# Shaping a minibinder against a flavin reductase like protein

The surface this binder covers lies on a flavin reductase like domain-containing protein from Sharpea. It runs from a helical patch, where lysines flank exposed hydrophobic side chains, across neighbouring loops to a region of strands bearing aromatic and basic residues. All structures and binding outcomes here are model predictions, and experiments might show something different.

Target sequence: MEFDMNVFDCFVNQALLGVGDKEHFNAMTIGWGALGTMWSKPCCTVYVRHSRYTHELLEDNDIFTVSFFEPKYKKNMVVYGQKSGRDTDKEAISGFTLEKKGEGVGFKEAKKTLVCRKLYKQTLDTKLMPQDIVEKHYPDGNVHDMYIAEVLEIID

Starting binder sequence: FDFDETLEEMMEELREEGYSEEFVEDFREFMEFIKKNAPKSFLNEENLKELMEAFIEFYEDNDQ

Here is the predicted structure of the unmutated complex.
């Protein structure tokens, strides 16, 4: 299993988190993430605010995907920054095509897809953070849950 | 619904908030992409304002 992107910037402006099957799917833009080894497994860590529809879908799904895109697809990706995903058919707007990727669902247009199985979730505790981070990112108390997942497959 | 008028109002709003002309032009190109791709039923003031917010967050913060 090989990953050939710079891990310090690969999530910024380049990644979508996808959850669900082709009949009931949602994705959102992400800018944070981590890749590494935990519990002797290749792992991907993602962060999702409690307010996002994707957070609700993650509660009911063991599999998620992280899809990376070439820069020419940035306009398509911005569509997935809309927070009203529950009632919006984002694929109809973005022009992206859903495609089965291993045990998950991703995008035909993705240059790389991580297929992930959740292992652990924890709500971030702002009492454990520097105050400047809390003030910048959580002024309204809308914290992220951290999800640590096993990377089952990397599809190019 | 007047897409072009709404877009011009949004671009001026961005200028008044201090965004560079380069950023405003990038936003215009994004909105023209949306106009070309989206179903006509999607094109309304509420949806376009949500897209503007998504555009700003995508390029400015990545804190989604």
């Amino acid at each position: 299993m090989e990953f050939d992107m710079n891990v310090f910037d690969c999530f910024v402006n380049q990644a979508l988190l996808g959850v669900g099957d082709k009949e009931h799917f949602n994705a959102m833009t992400i800018g944070w993430g981590a890749l590494g080894t935990m519990w002797s497994k290749p792992c991907c860590t993602v962060y999702v605010r409690h307010s996002r529809y994707t957070h609700e879908l993650l509660e009911d799904n063991d599999i998620f995907t992280v899809s990376f895109f070439e820069p020419k697809y940035k306009k398509n990706m911005v569509v997935y920054g809309q927070k009203s995903g529950r009632d919006t058919d984002k694929e109809a707007i973005s022009g992206f095509t859903l495609e089965k990727k291993g045990e998950g669902v991703g995008f035909k247009e993705a240059k790389k897809t991580l297929v992930c199985r959740k292992l652990y979730k924890q709500t971030l505790d702002t009492k454990l953070m520097p105050q400047d981070i809390v003030e910048k990112h959580y002024p309204d108390g809308n914290v992220h849950d951290m999800y640590i997942a096993e990377v089952l497959e990397i599809i190019d | 619904f007047d897409f072009d008028e709404t877009l011009e109002e949004m671009m001026e709003e961005l200028r008044e908030e201090g965004y560079s002309e380069e950023f405003v032009e990038d936003f215009r190109e994004f909105m023209e992409f949306i106009k070309k791709n989206a179903p006509k039923s999607f094109l309304n003031e509420e949806n376009l304002k949500e897209l503007m917010e998504a555009f700003i967050e995508f390029y400015e913060d990545n804190d989604q």

The binder has 64 residues. Its second helix lies against target K75, N76 and V78, and the following loop touches target I93. Its third helix runs along target V78 to S84, and its tail reaches target T29, W32 and R49.

Each mutant is compared with the working design, the best so far, which at first is the starting binder. Edited residues always belong to the binder, and the residues they touch belong to the target.

## The connecting loop and the tail

Binder A38 rests against target I93. What does A38V do?

Prediction: Affinity decreases. Valine still touches I93, but binder E50 and L51 lose contacts around target Q82 and K83. The branched side chain may shift the loop and disturb the next helix.

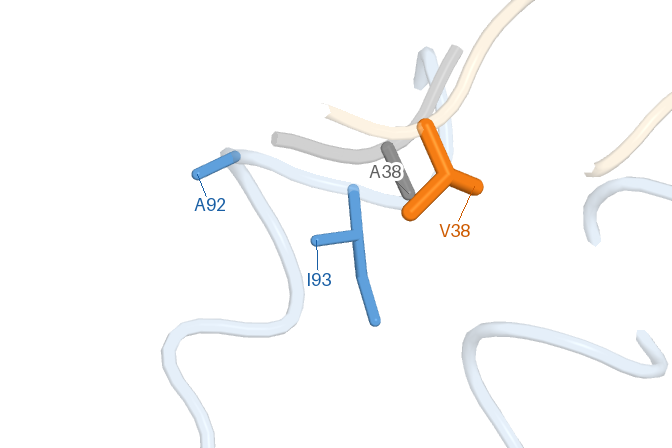
A38V near target A92 and I93, with the old side chain gray, the new one orange and target residues blue. In every panel, a dashed line is a polar contact in that particular model; only those that persist from model to model count as bonds in the text.

Binder F30 lies on target K75 and V78, E50 hydrogen-bonds to S84, L51 touches Q82, and D63 forms a salt bridge with R49. What follows from F30Y, E50N, L51I and D63E together?

Prediction: Binding is greatly reduced. Y30 keeps the old partners, E63 keeps the salt bridge and I51 moves to target V79. The shorter N50 loses the hydrogen bonds at target K83 and S84, a plausible cost, though no edit is isolated.

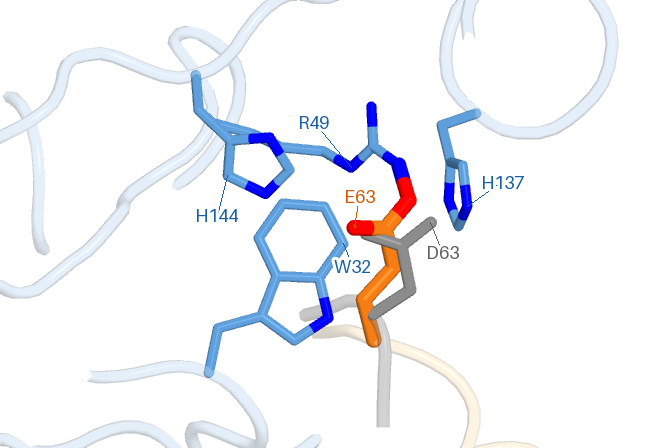
D63E with target W32, R49, H137 and H144.

Besides pairing with target R49, binder D63 touches W32 and H137, while Q64 hydrogen-bonds to T29. How does D63A with Q64N fare?

Prediction: Affinity increases, and this mutant becomes the working design. A63 settles against target T29 and I30 and makes a backbone-to-backbone hydrogen bond with G31, while N64 lies against W32 and H144. The tail's new fit seems to outweigh the lost salt bridge, with credit belonging to the pair.

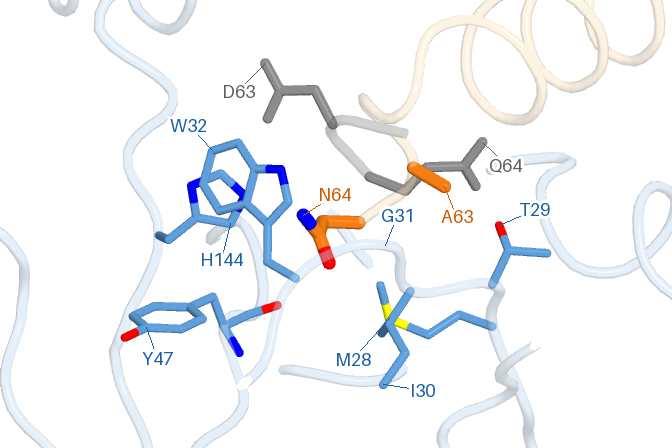
D63A and Q64N among target T29, I30, G31, W32 and H144.

## The second helix and its neighbours

Binder F30 sets its ring against target K75 and V78. What happens with F30T?

Prediction: Binding is improved, so F30T is carried forward. Threonine keeps both partners, and binder F33 and I34 now reach target S94 and I93, although a few contacts elsewhere lapse. A smaller side chain probably lets the helix sit more snugly.

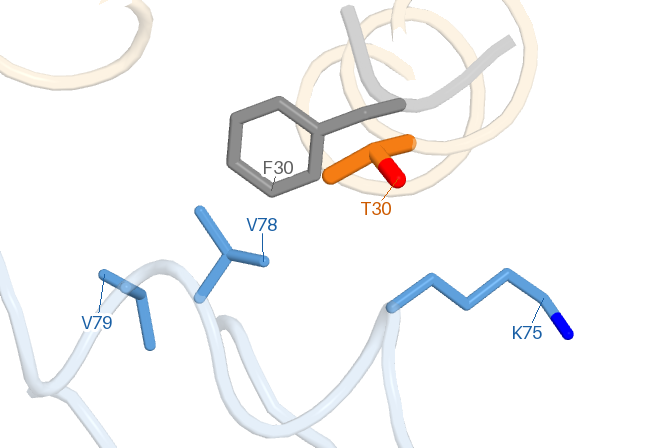
F30T beside target K75, V78 and V79.

Binder D26 has no lasting target contact, and F42 lies against target Q82, T88 and I93. What comes of D26E with F42Y?

Prediction: Binding is essentially unchanged, and the working design stays. The longer E26 forms a salt bridge with target K75, and Y42 adds a hydrogen bond to Q82. Such polar bonds may only repay the cost of displacing water.

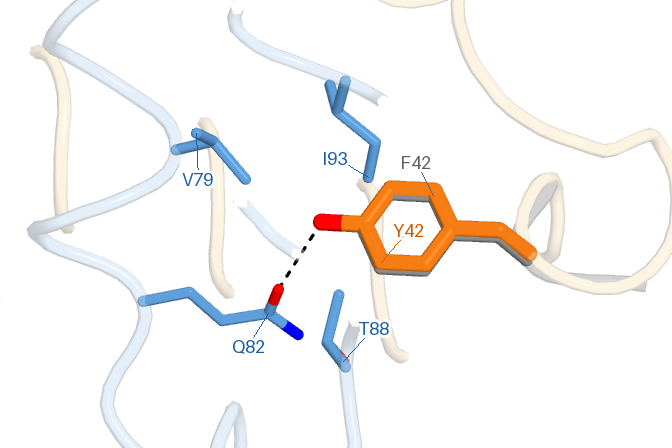
F42Y with target V79, Q82, T88 and I93.

Binder F33 touches target K75, N76 and S94. What if F33L accompanies D26E, at the position that makes no contact?

Prediction: Affinity stays about level, and neither edit is kept. L33 holds K75 and N76 but loses S94. Binder E26 and E29 both pair with K75, yet these bridges bring no clear gain, perhaps because they are exposed to solvent.

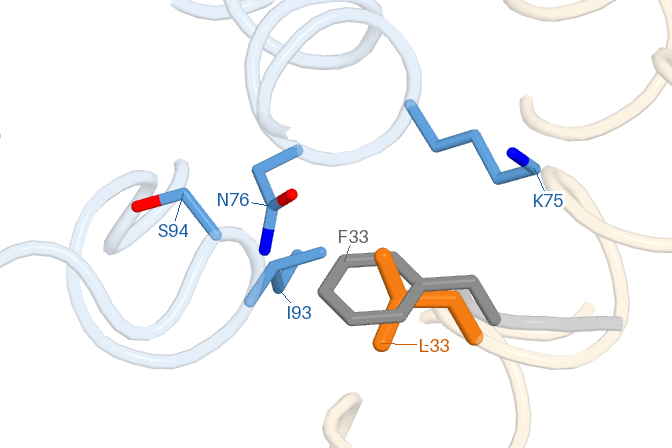
F33L near target K75, N76, I93 and S94.

## Along the interface from helix to tail

Binder E50 hydrogen-bonds to target Q82 and S84, and D61 to N13. Binder A63 and N64 both bond to the backbone of target G31. How do E50R, D61E, A63G and N64H fare together?

Prediction: Affinity decreases sharply. R50 merely touches Q82, E61 only grazes V12, and G63 and H64 make no lasting contact. Losing hydrogen bonds at both the helix and the tail probably explains the drop.

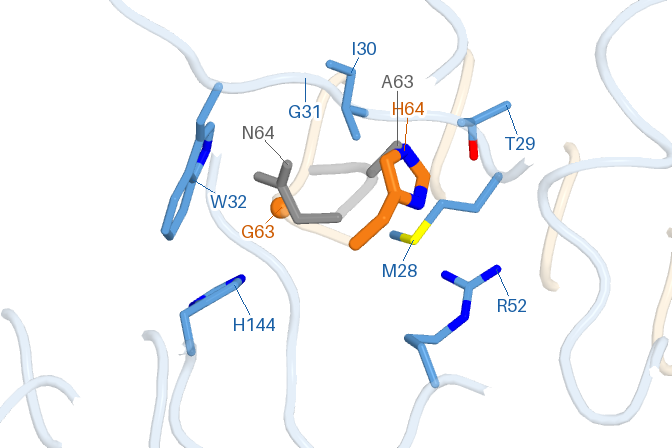
A63G and N64H near target T29, I30, G31, W32 and H144.

Binder F33 sits against target K75, N76 and S94. What does F33L do alone?

Prediction: Binding holds steady, and the edit is set aside. Leucine again covers K75 and N76 without S94, so an aromatic ring appears unnecessary here.

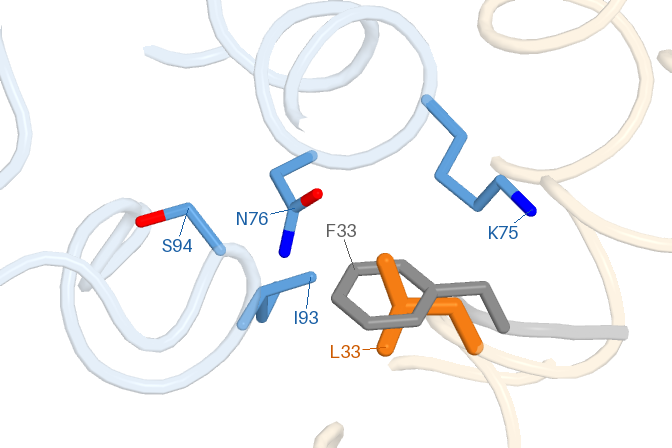
F33L with target K75, N76, I93 and S94.

Binder A38 touches target I93, L51 touches V79, A63 touches T29 and I30, and N64 touches W32 and H144. What is the effect of A38P, L51F, A63V and N64S?

Prediction: Binding is strongly reduced, and the model cannot place the binder reliably. Added bulk or a stiffened loop could interfere, but there are no trustworthy contacts to show which.

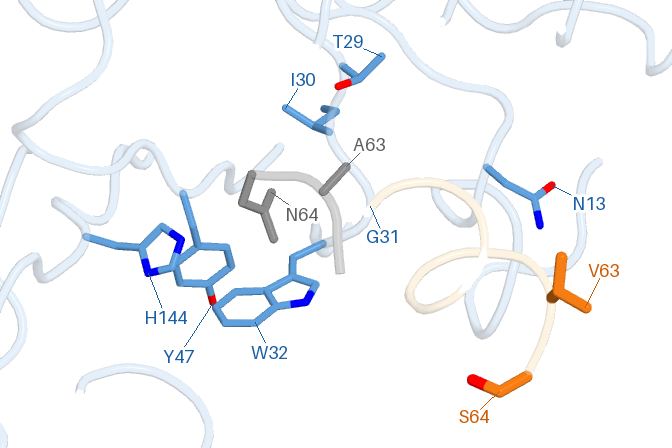
A63V and N64S overlaid on the working design's pose, near target T29, I30, G31, W32 and H144.

Binder T30 meets target K75 and V78, N37 and A38 meet I93, and E50 bonds to Q82 and S84. What about T30E, N37Y, A38V and E50H?

Prediction: Affinity decreases steeply, with no dependable bound arrangement. A38V was unfavorable alone, and replacing E50 may add to the cost, but the shares are unknown.

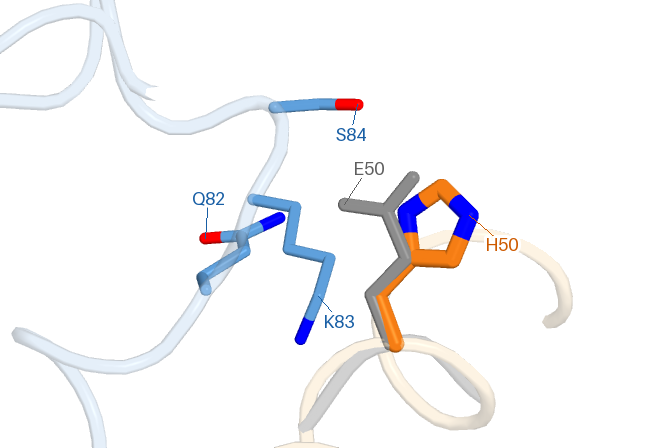
E50H overlaid on the working design's pose, beside target Q82, K83 and S84.

The ring of binder F42 lies among target Q82, T88 and I93. What does F42Y do by itself?

Prediction: Affinity hardly moves, and the working design stays. Tyrosine preserves the packing and hydrogen-bonds to Q82. The site seems to accommodate a hydroxyl without rewarding it.

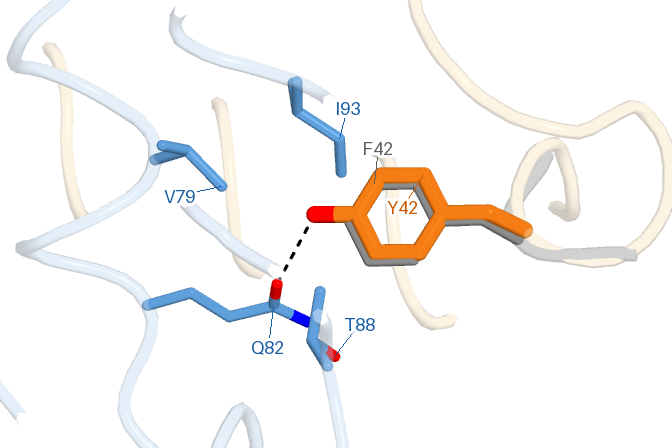
F42Y among target V79, Q82, T88 and I93.

Binder A63 touches target T29 and I30 and bonds to G31 through its backbone. How does A63P compare?

Prediction: Binding is unchanged, and alanine is retained. Proline lies against I30 and G31 and keeps the backbone bond. Since proline has no amide hydrogen, that bond presumably uses its carbonyl.

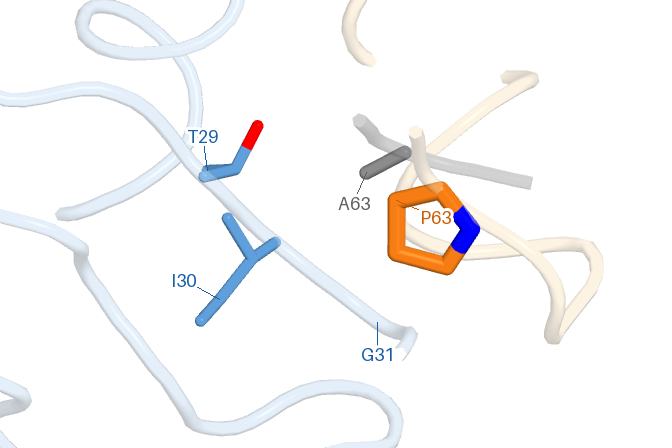
A63P beside target T29, I30 and G31.

Binder F42 contacts target Q82, T88 and I93, and F55 contacts V78. What follows from F42M with F55Y?

Prediction: Binding is reduced. M42 keeps T88 and I93 but loses Q82. Y55 still touches V78, while binder L51 shifts from target V79 to Q82. Losing a flat ring or adding a hydroxyl near a hydrophobic patch could each be responsible.

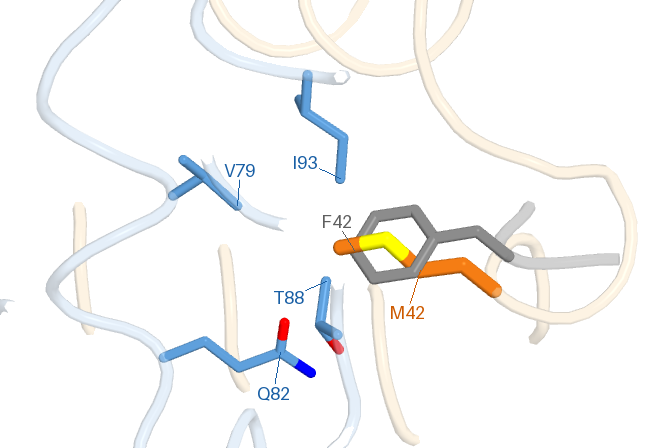
F42M with target V79, Q82, T88 and I93.

Binder T30 sits on target K75 and V78. What does T30Y do?

Prediction: Affinity decreases by a large margin. Tyrosine touches the same residues, but binder I34 loses target I93. As threonine also outdid phenylalanine, a large ring here probably props the helix away from the surface.

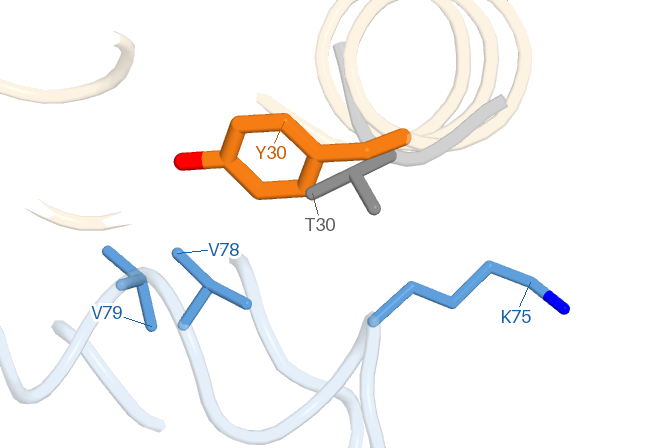
T30Y beside target K75, V78 and V79.

## The third helix and the I93 patch

Binder A38 touches target I93, E50 bonds to Q82 and S84, and E57 pairs with K83. Binder F58 nestles among target N13, T29, K74 and M77. What comes of A38V, E50I, E57S and F58Y?

Prediction: Binding is heavily reduced, and the binder's placement becomes uncertain. Isoleucine cannot make glutamate's side-chain hydrogen bonds, and A38V is again present, so the result says little about positions 57 and 58.

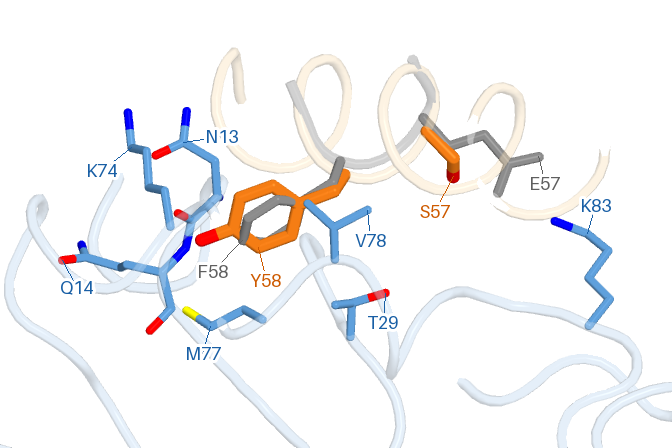
E57S and F58Y overlaid on the working design's pose, near target N13, T29, K74, M77 and K83.

Binder N37 and A38 flank target I93, E50 bonds to Q82 and S84, and D61 bonds to N13. How do N37T, A38L, E50S and D61H fare?

Prediction: There is a large decrease in affinity. T37 and L38 still touch I93, and H61 keeps the bond to N13. S50 bonds to Q82 but no longer reaches S84, and binder N47 loses its bond to Q82. Shortening residue 50 and enlarging residue 38 are both plausible causes.

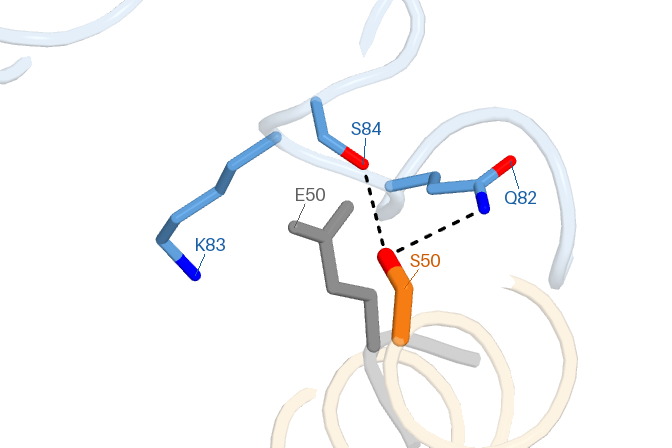
E50S with target Q82, K83 and S84.

## Across the helices and loops

Binder D26 makes no lasting contact, F33 touches target K75, N76 and S94, and F42 touches Q82, T88 and I93. Binder D61 touches target V12 and bonds to N13. What happens with D26E, F33L, F42Y and D61G?

Prediction: Binding is improved, and all four edits enter the working design. Binder E26 and E29 pair with target K75, L33 keeps K75 and N76, and Y42 bonds to Q82. G61 only brushes the target, while binder N64 trades its bond with target G31 for one with R49. The first three edits were neutral in smaller sets, so glycine may help by freeing the tail. It is never tested alone, however, and the gain may need the combination.

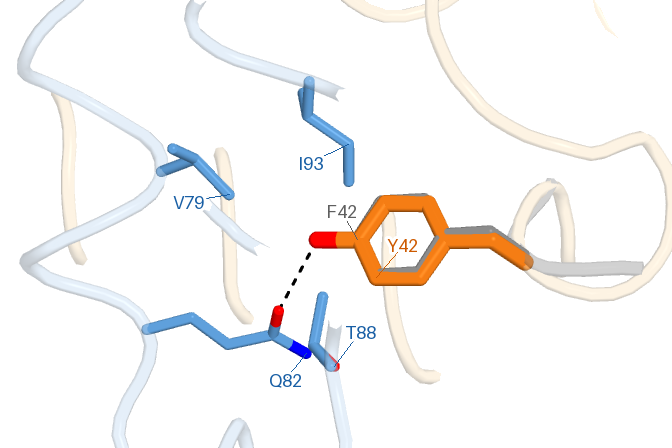
F42Y beside target V79, Q82, T88 and I93.

Binder I34 and N37 lie against target I93, with N37 also bonding to its backbone. Binder A54 faces target G81, and Y59 touches K74. What is the effect of I34E, N37D, A54P and Y59Q?

Prediction: Affinity decreases drastically, and no reliable complex emerges. Two new negative charges beside hydrophobic I93 could be costly, as could a proline within the third helix, but these effects cannot be separated.

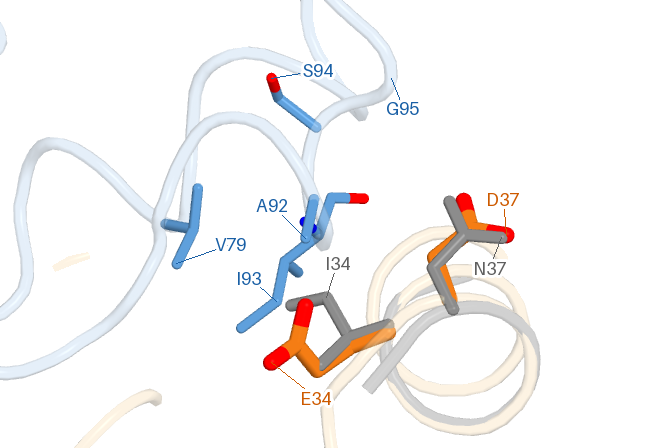
I34E and N37D overlaid on the working design's pose, near target V79, A92, I93 and S94.

Binder E57 forms a salt bridge with target K83. What does E57L do?

Prediction: Binding stays much the same, and glutamate remains. Leucine makes no lasting target contact, which suggests that this bridge contributes little.

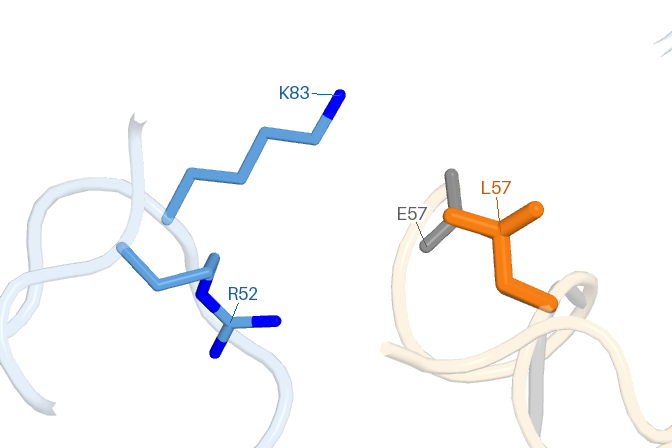
E57L near target R52 and K83.

## What this surface asks of a binder

The best design overall carries D26E, F30T, F33L, F42Y, D61G, D63A and Q64N. Its predicted binding is greatly improved over the start, and its interface is modelled with confidence.

Final binder sequence: FDFDETLEEMMEELREEGYSEEFVEEFRETMELIKKNAPKSYLNEENLKELMEAFIEFYEGNAN

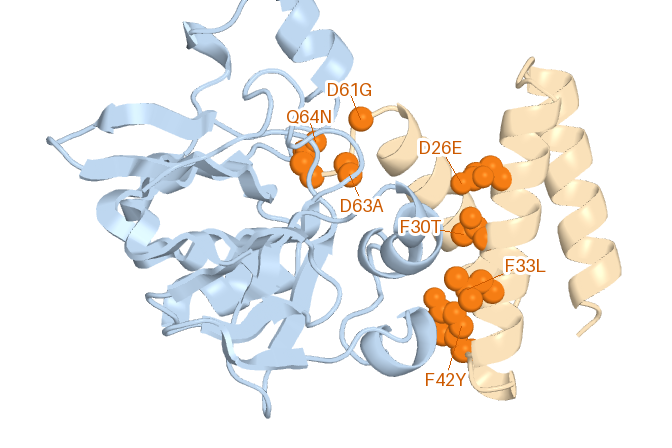
The final complex, with the target pale blue, the binder pale orange and side chains that differ from the start as orange spheres.

Against target K75 and V78, the predictions favor a compact threonine at binder position 30 over an aromatic ring, while position 33 accepts leucine or phenylalanine. Around target I93, they favor keeping binder I34, N37 and a small A38, with phenylalanine or tyrosine at 42.

In the third helix, binder L51, A54, F55 and F58 supply the modelled hydrophobic packing, and E50 hydrogen-bonds to target Q82 and S84. Every mutant replacing E50 has much lower predicted affinity, although each carries other edits too. In the tail, the predictions favor alanine or proline at 63, bonded to the backbone of target G31, alongside N64. Glycine at 61 is favored as part of its combination.

The predictions argue against bulk at binder positions 30 and 38 and, less firmly, against charges beside target I93 or proline within the third helix. Salt bridges to target K75 and K83 show little predicted benefit on their own, so close fit appears to matter more here than extra charge pairs.